Side-chain choices in a minibinder against the helicase CshA

The starting design is a 75-residue minibinder that lays two helices across the ATP-binding domain of CshA, an ATP-dependent RNA helicase from Limosilactobacillus reuteri.

Target sequence: IPMVLEGKDVIGQAQTGTGKTAAFGLPIIENVDTENPNIQAIIISPTRELAIQTQEELYRLGKDKHVRVQVVYGGADIRRQIKSLKQHPQILVGTPGRLRDHINRHTVKLDHIKTLVLDEADEMLNMGFLEDIESIIKETPDDRQTLLFSATMPPEIKRIGVQFMSDPETV

Starting design: GDERRREIQEKIERLTLNIGFLISDFQKFAGEVQEEIENGDGDEEEKRAYVAEQRAEVIDDVQKNKNYIEQLAAQ

Predicted structure:
């Protein structure tokens, strides 16, 4: 967690929970430039429930700094999400399929991301989201901090670490 | 052991709930678009295409959840 504050890429084998969200969320919120209208951090989550929980916790953590945090997930009316995105959230949380859809529609632009979080990466792999995740990562700058949280490290997840992370510290 | 079985069951329950949310959110969305069409609000053909696009997304997401549930149940 101090390694997150130092800007290092991190692989964490932690279980889900609010303690994990605070650990990556506090550094993200500290680094947000609220005068910048671009999305600066993205958290990719496997399910609607986890994405909503993460957005709610990040909102609470960033409230005093007036950080805008938006969640996007599949099934919900994309038109409402597009409208909300026009309010320029600095932090975006979402599920892979809907995130990819917003990127393809150009309603989400990730070219100013400072931090990318893959939350429960093995779960997202098991749900069949690997291609979506890789597509999303490729839309972010190479010069970014990448955090990966996963209970297990199957070969496909290890490949993400090798391909998309820079000298990650495993904790 | 009992801890692994409990973890698997909790994942299945979470995925099942996620399927329910996907379907119910889509049904709400489709109903709202249908009301817009009935009120003459905008281009009906464009709105129906929009619903079809979201239906395809929901079907794919539901199938992903179902596939993972089947994988977990086989363990």
């Amino acid at each position: 967690i101090p390694m997150v504050l130092e800007g290092k890429d991190v692989i964490g084998q932690a279980q889900t929970g609010t303690g994990k969200t605070a650990a990556f969320g506090l550094p993200i919120i500290e680094n947000v430039d609220t005068e910048n209208p671009n999305i600066q951090a993205i958290i990719i989550s496997p399910t609607r429930e986890l994405a909503i929980q993460t957005q709610e916790e990040l909102y609470r953590l960033g409230k005093d700094k007036h950080v805008r945090v938006q969640v996007v997930y599949g099934g919900a009316d994309i038109r409402r999400q597009i409208k909300s995105l026009k309010q320029h959230p600095q932090i975006l949380v979402g599920t892979p399929g809907r995130l990819r859809d917003h990127i393809n529609r150009h309603t989400v632009k990730l070219d100013h991301i400072k931090t990318l979080v893959l939350d429960e990466a093995d779960e997202m792999l098991n749900m069949g989201f690997l291609e979506d995740i890789e597509s999303i990562i490729k839309e972010t700058p190479d010069d970014r901090q990448t955090l990966l949280f996963s209970a297990t490290m199957p070969p496909e997840i290890k490949r993400i670490g090798v391909q998309f992370m820079s000298d990650p510290e495993t904790v | 052991g009992d801890e692994r079985r409990r973890e698997i069951q909790e994942k299945i329950e979470r995925l099942t709930l996620n399927i329910g949310f996907l379907i119910s959110d889509f049904q709400k969305f489709a109903g709202e678009v249908q009301e817009e069409i009935e009120n003459g609000d905008g281009d009906e053909e464009e709105k129906r295409a929009y619903v079809a696009e979201q239906r395809a997304e929901v079907i794919d997401d539901v199938q992903k959840n179902k596939n993972y549930i089947e994988q977990l149940a086989a363990q």

Binder helix 1 runs past the target's Thr47 and Arg48, follows the loop from Gly74 to Asp77, and reaches Arg79 and Arg80. Helix 2 returns past the target's Ile78, Arg98 and Arg105 to a patch around Met127 and Phe129. All structures and outcomes here are predictions, with no experiments behind them. Each variant is built on the best design so far, the current lead, and compared with it.

1. E57L replaces a helix 2 glutamate that forms a salt bridge with the target's Arg98 but also lies near its negatively charged Asp101. The calculation strongly favors this variant, which becomes the current lead. Leu57 rests against Asp101, and the binder's Gln54 trades hydrogen bonds to the target backbone for ones to Arg98 and Asp101. Relief of charge repulsion, together with this rearrangement, probably outweighs the lost salt bridge.

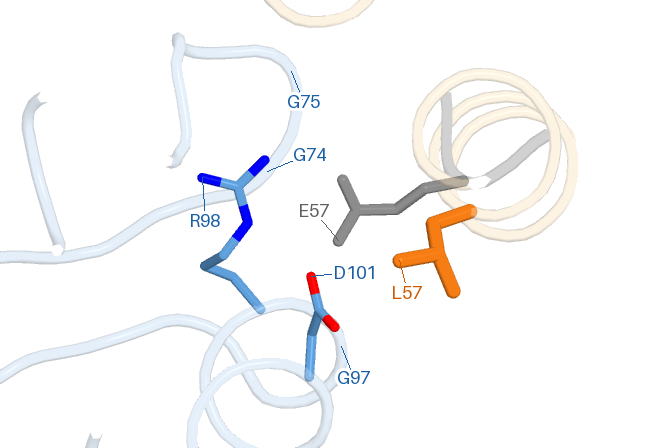
E57L, with the old side chain in gray, the new one in orange, and target residues including Arg98 and Asp101 in blue. These views use one predicted model apiece and draw its polar contacts as dashes; the text follows the consensus of the predictions, so the two can differ.

2. N18S shortens a helix 1 asparagine that touches the target's Thr47 and hydrogen bonds to the backbone of Arg48. The variant scores below the current lead and is dropped. Ser18 only grazes the target's Glu49, and the binder's Tyr68 also loses hydrogen bonds. Serine seems too short to reach the backbone as asparagine does.

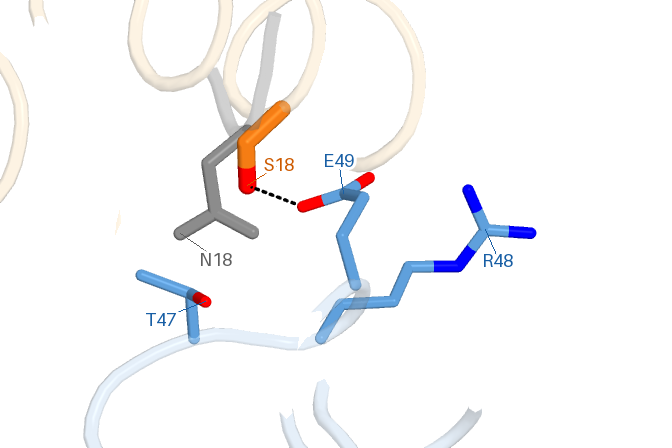
N18S beside the target's Thr47, Arg48 and Glu49.

3. L17R puts a positive charge on helix 1, in place of a leucine with no consistent hold on the target. The replacement is expected to enhance affinity and is carried forward. Arg17 forms a salt bridge with the target's Glu49, while the binder's Lys11 loses its pairing with the target's Glu123. The new pair appears to be worth more than the old.

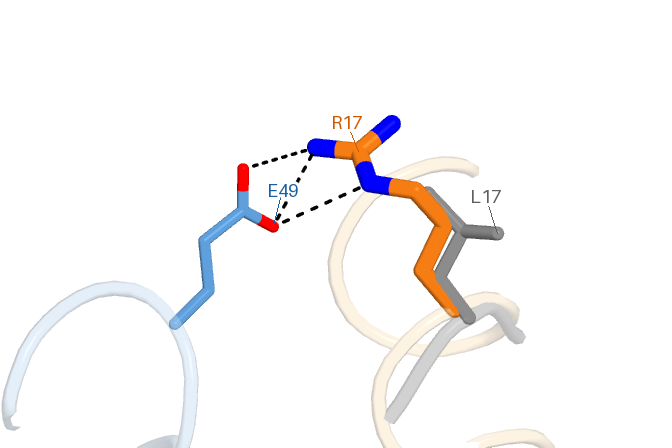
L17R shown with the target's Glu49.

4. F21Y adds a hydroxyl to the helix 1 ring that lies against the target's Arg48. The modelled interaction is essentially unchanged, so Phe21 stays. Tyrosine makes the same contact, suggesting that the ring does the work and the hydroxyl adds little.

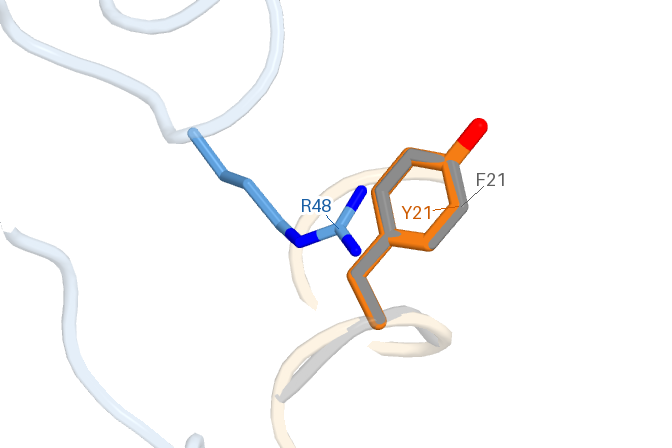
F21Y next to the target's Arg48.

5. E32W replaces a helix 1 glutamate in mixed surroundings, paired with the target's Arg80 but close to its acidic Asp77. The calculation disfavors the variant, and it is set aside. Trp32 lies against both residues but has no charge to pair with the arginine. A bulky aromatic group may be a poor match for this charged surface.

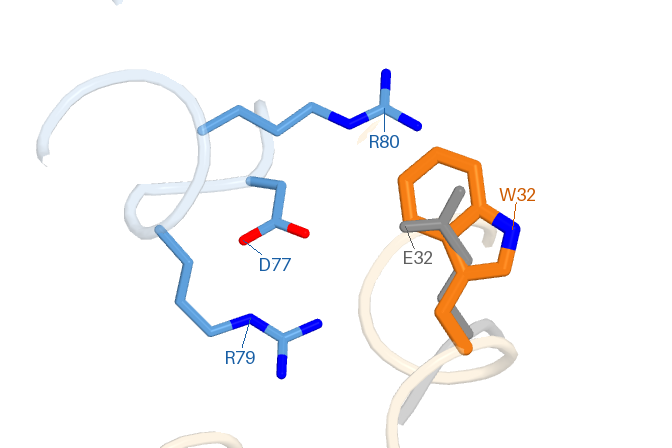
E32W among the target's Asp77, Arg79 and Arg80.

6. K64Y changes a helix 2 lysine that, in the current lead, lies along the target's Met127, Gly128 and Phe129. The modelled interaction gets much weaker, and lysine is retained. Tyr64 touches the same residues, so the contacts do not explain the loss. Possibly a flexible chain fits this patch better than a rigid ring.

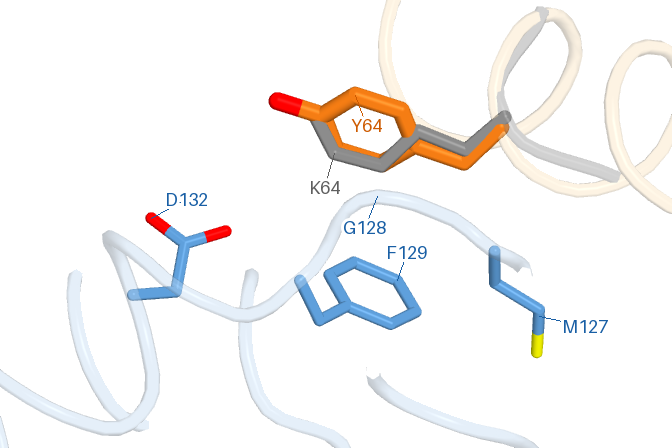
K64Y with the target's Met127, Gly128, Phe129 and Asp132.

7. E53W exchanges the helix 2 glutamate that pairs with the target's Arg105 for tryptophan. This is expected to reduce affinity and is not kept. Trp53 hydrogen bonds to the target's Asp101 instead, which apparently does not repay the loss of the salt bridge.

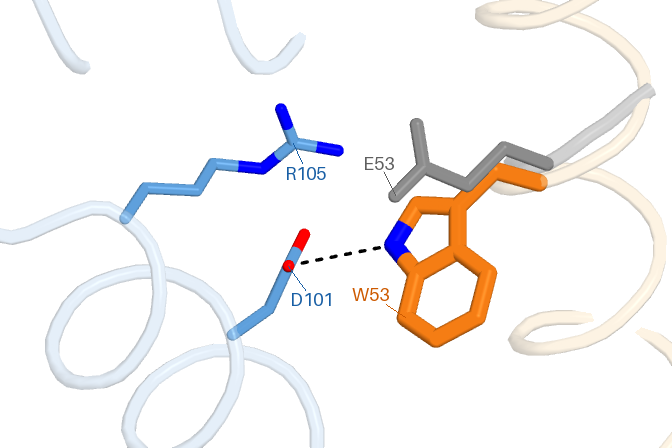
E53W near the target's Asp101 and Arg105.

8. E7N removes a charge early in helix 1, where glutamate only brushes the target's Gln15. The variant scores about level with the current lead, which stays in place. Asn7 has no lasting contact with the target, and there was probably little to lose at this edge of the interface.

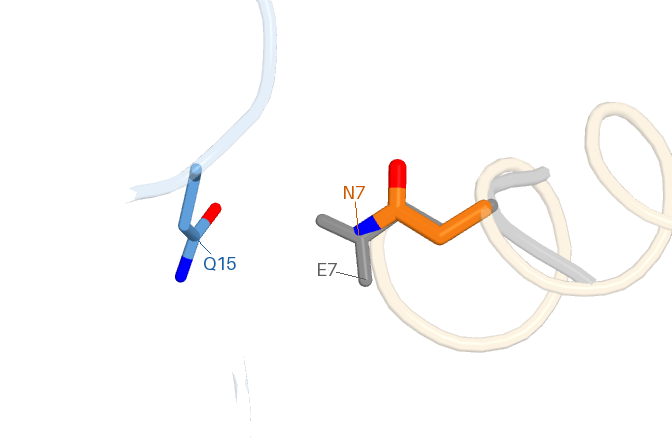
E7N shown with the target's Gln15.

9. E36F puts an aromatic ring at the far end of helix 1, where glutamate forms a salt bridge with the target's Arg79. It scores far below the current lead and is discarded. Phe36 hardly reaches the arginine. The likely cost is a charge pair given up with almost no packing in return.

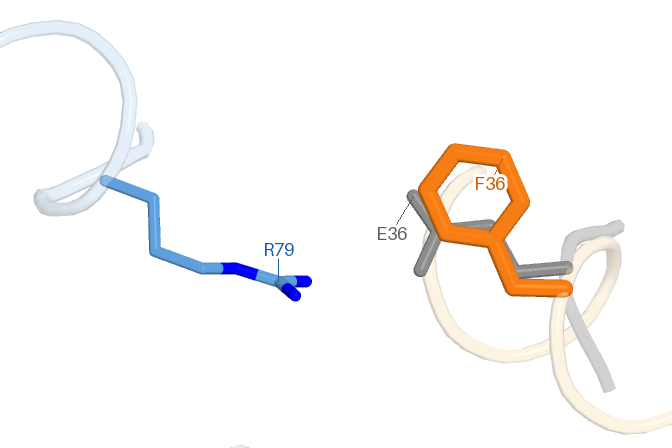
E36F beside the target's Arg79.

10. F29I swaps the helix 1 ring resting on the target's Asp77 for a branched aliphatic side chain. The calculation strongly disfavors it, so Phe29 remains. Ile29 touches the target's Ala76 as well as Asp77, but the binder's Gln54 loses its hydrogen bond to the target's Asp101. The different shape may shift how both helices sit, offsetting any local gain.

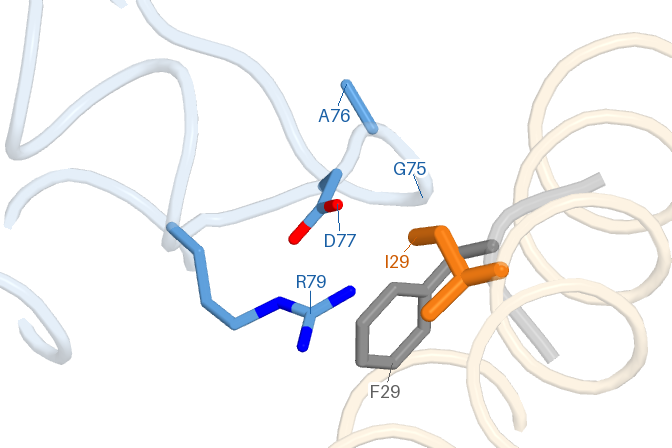
F29I with the target's Gly75, Ala76, Asp77 and Arg79.

11. E32D shortens the helix 1 acid that sits by the target's Asp77 and pairs with its Arg80. Predicted affinity stays about the same, and the replacement is not adopted. Asp32 keeps both the salt bridge and the acidic neighbor, so the exact reach of this side chain seems unimportant.

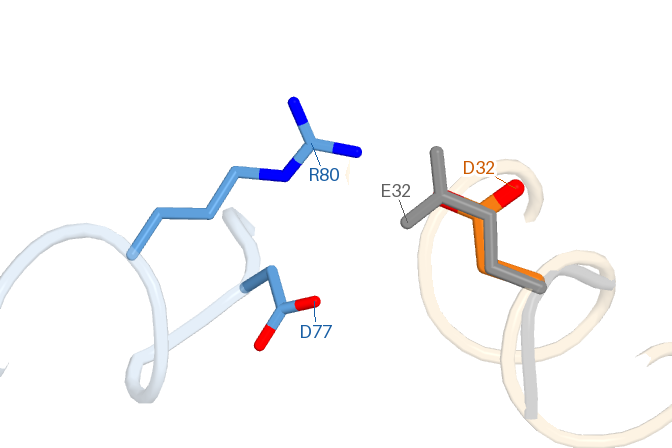
E32D alongside the target's Asp77 and Arg80.

12. E7S places a small polar residue where the helix 1 glutamate makes glancing contact with the target's Gln15. The calculation shows no clear preference, and Glu7 stays. Like asparagine, serine finds no stable partner, which supports the view that this position contributes little.

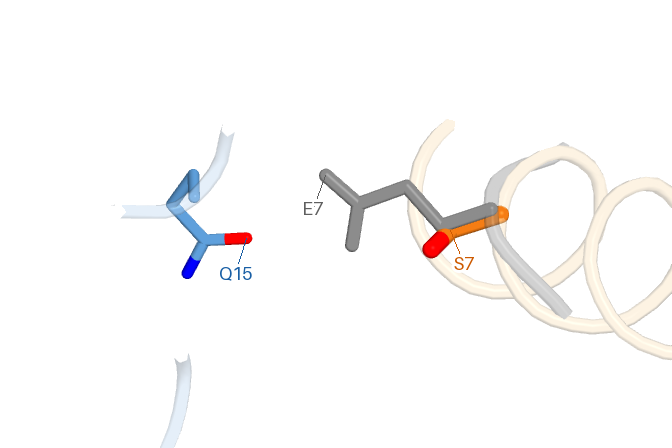
E7S shown with the target's Gln15.

13. R17F replaces the helix 1 arginine paired with the target's Glu49. The variant is expected to reduce affinity sharply and is rejected. Phe17 makes no persistent contact, and the binder's Lys11 regains its salt bridge to the target's Glu123. Leucine gave the same pattern, so arginine's advantage probably comes from its charge and reach.

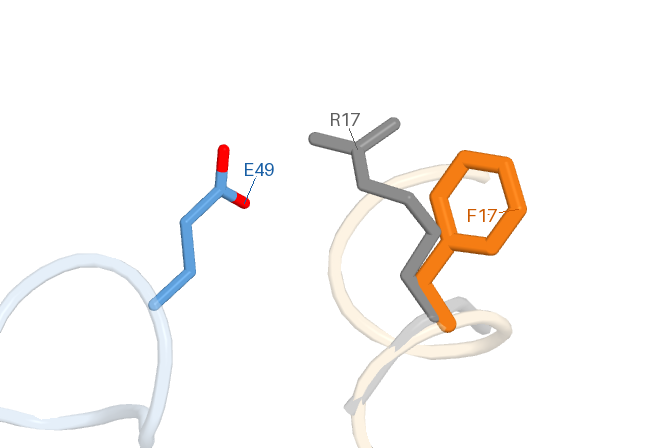
R17F shown with the target's Glu49.

14. E32Q neutralizes the helix 1 glutamate near the target's Asp77 and Arg80 while preserving its size. The modelled interaction holds steady, and the current lead is unchanged. Gln32 loses the salt bridge and only skims the target's Arg79. Attraction to Arg80 and repulsion from Asp77 may roughly cancel, which would point to bulk or hydrophobicity as the trouble with tryptophan.

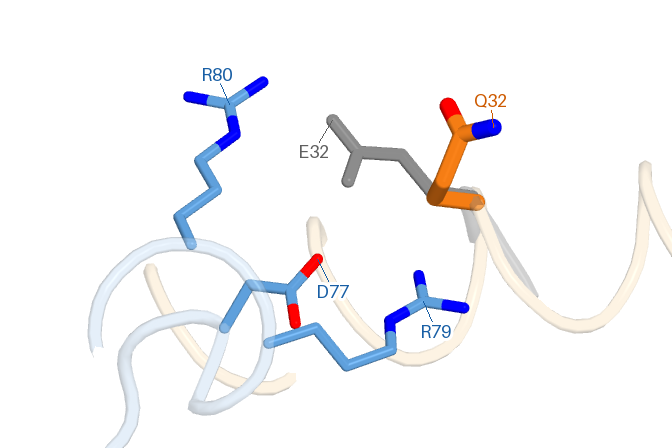
E32Q among the target's Asp77, Arg79 and Arg80.

15. Y50L replaces a helix 2 tyrosine that lies against the target's Ile78 and Arg79. The variant scores above the current lead and takes its place. Leu50 keeps only the contact with Arg79, so the contacts alone do not account for the gain. Leucine's smaller size or its greater preference for helices may help.

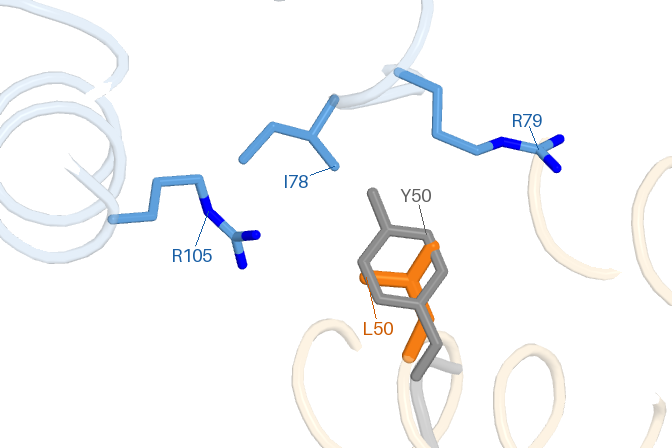
Y50L with the target's Ile78, Arg79 and Arg105.

16. F21L removes the helix 1 ring that now spans the target's Arg48 and Glu49. The modelled interaction gets weaker, and phenylalanine is kept. Leu21 reaches only Arg48. Since tyrosine was tolerated here, a broad, flat face seems to cover these long side chains better than leucine can.

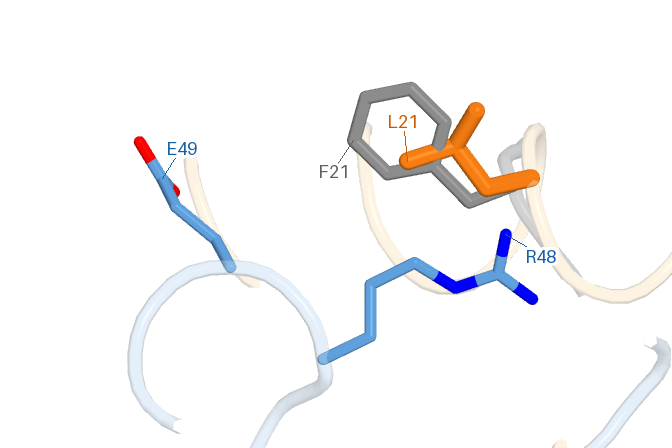
F21L next to the target's Arg48 and Glu49.

17. F29Y adds a hydroxyl to the helix 1 phenylalanine over the target's Asp77. It scores on a par with the current lead and is not carried forward. Tyr29 preserves the contact, and a new salt bridge from the binder's Arg14 to the target's Glu120 brings no evident benefit. Set beside the isoleucine result, this suggests that aromatic shape is what counts.

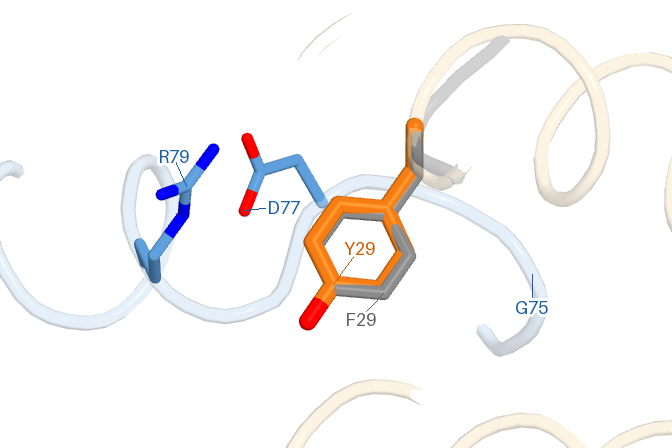
F29Y with the target's Gly75, Asp77 and Arg79.

18. D61H enlarges a helix 2 aspartate that makes only light contact with the target's Gly74, Gly97 and Phe129. The calculation heavily disfavors it, and Asp61 stays. His61 settles against Phe129 and the binder's Tyr68 gains a hydrogen bond to the target's Glu123, neither of which explains the drop. The ring may crowd this spot, or the negative charge may matter.

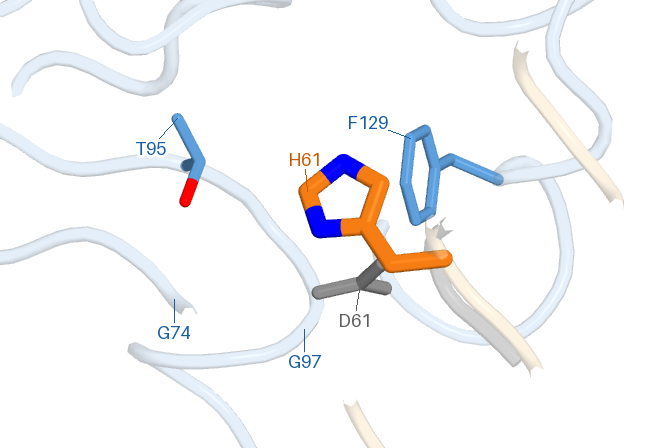
D61H among the target's Gly74, Thr95, Gly97 and Phe129.

The best design of the series is variant 15, which carries L17R+Y50L+E57L. It scores far above the starting design, and its interface is predicted with confidence.

Final design: GDERRREIQEKIERLTRNIGFLISDFQKFAGEVQEEIENGDGDEEEKRALVAEQRALVIDDVQKNKNYIEQLAAQ

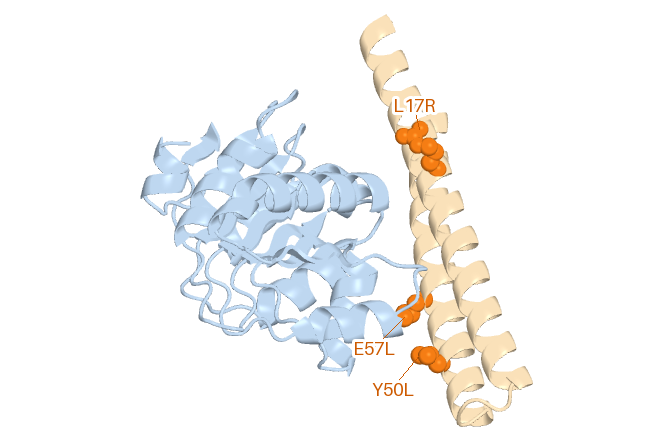
The final complex, with the target in pale blue, the binder in pale orange, and the side chains changed by L17R+Y50L+E57L as orange spheres.

The predictions favor a binder that answers this target's charges site by site. That means arginine at binder position 17 for the target's Glu49, and glutamates at 36 and 53 for its Arg79 and Arg105. At binder position 57, next to the target's Asp101, leucine is much preferred to glutamate, and with it the binder's Gln54 hydrogen bonds to the target's Arg98 and Asp101.

For shape, the calculation prefers phenylalanine or tyrosine at binder positions 21 and 29, over the target's Arg48 and Asp77 respectively. It also favors asparagine at 18 to reach the target backbone, leucine over tyrosine at 50, and lysine at 64 along the target's Met127 to Phe129. The binder's Asp25 pairs with the target's Arg48, and binder residues Leu15, Leu22 and Tyr68 add packing, though none of these was varied.

Binder position 7 tolerates small polar residues, and position 32 accepts either acid or glutamine. The changes to avoid, by these predictions, are aliphatic replacements for the rings at 21 and 29, serine at 18, and bulky rings in place of the charged side chains at 17, 32, 36, 53, 61 and 64.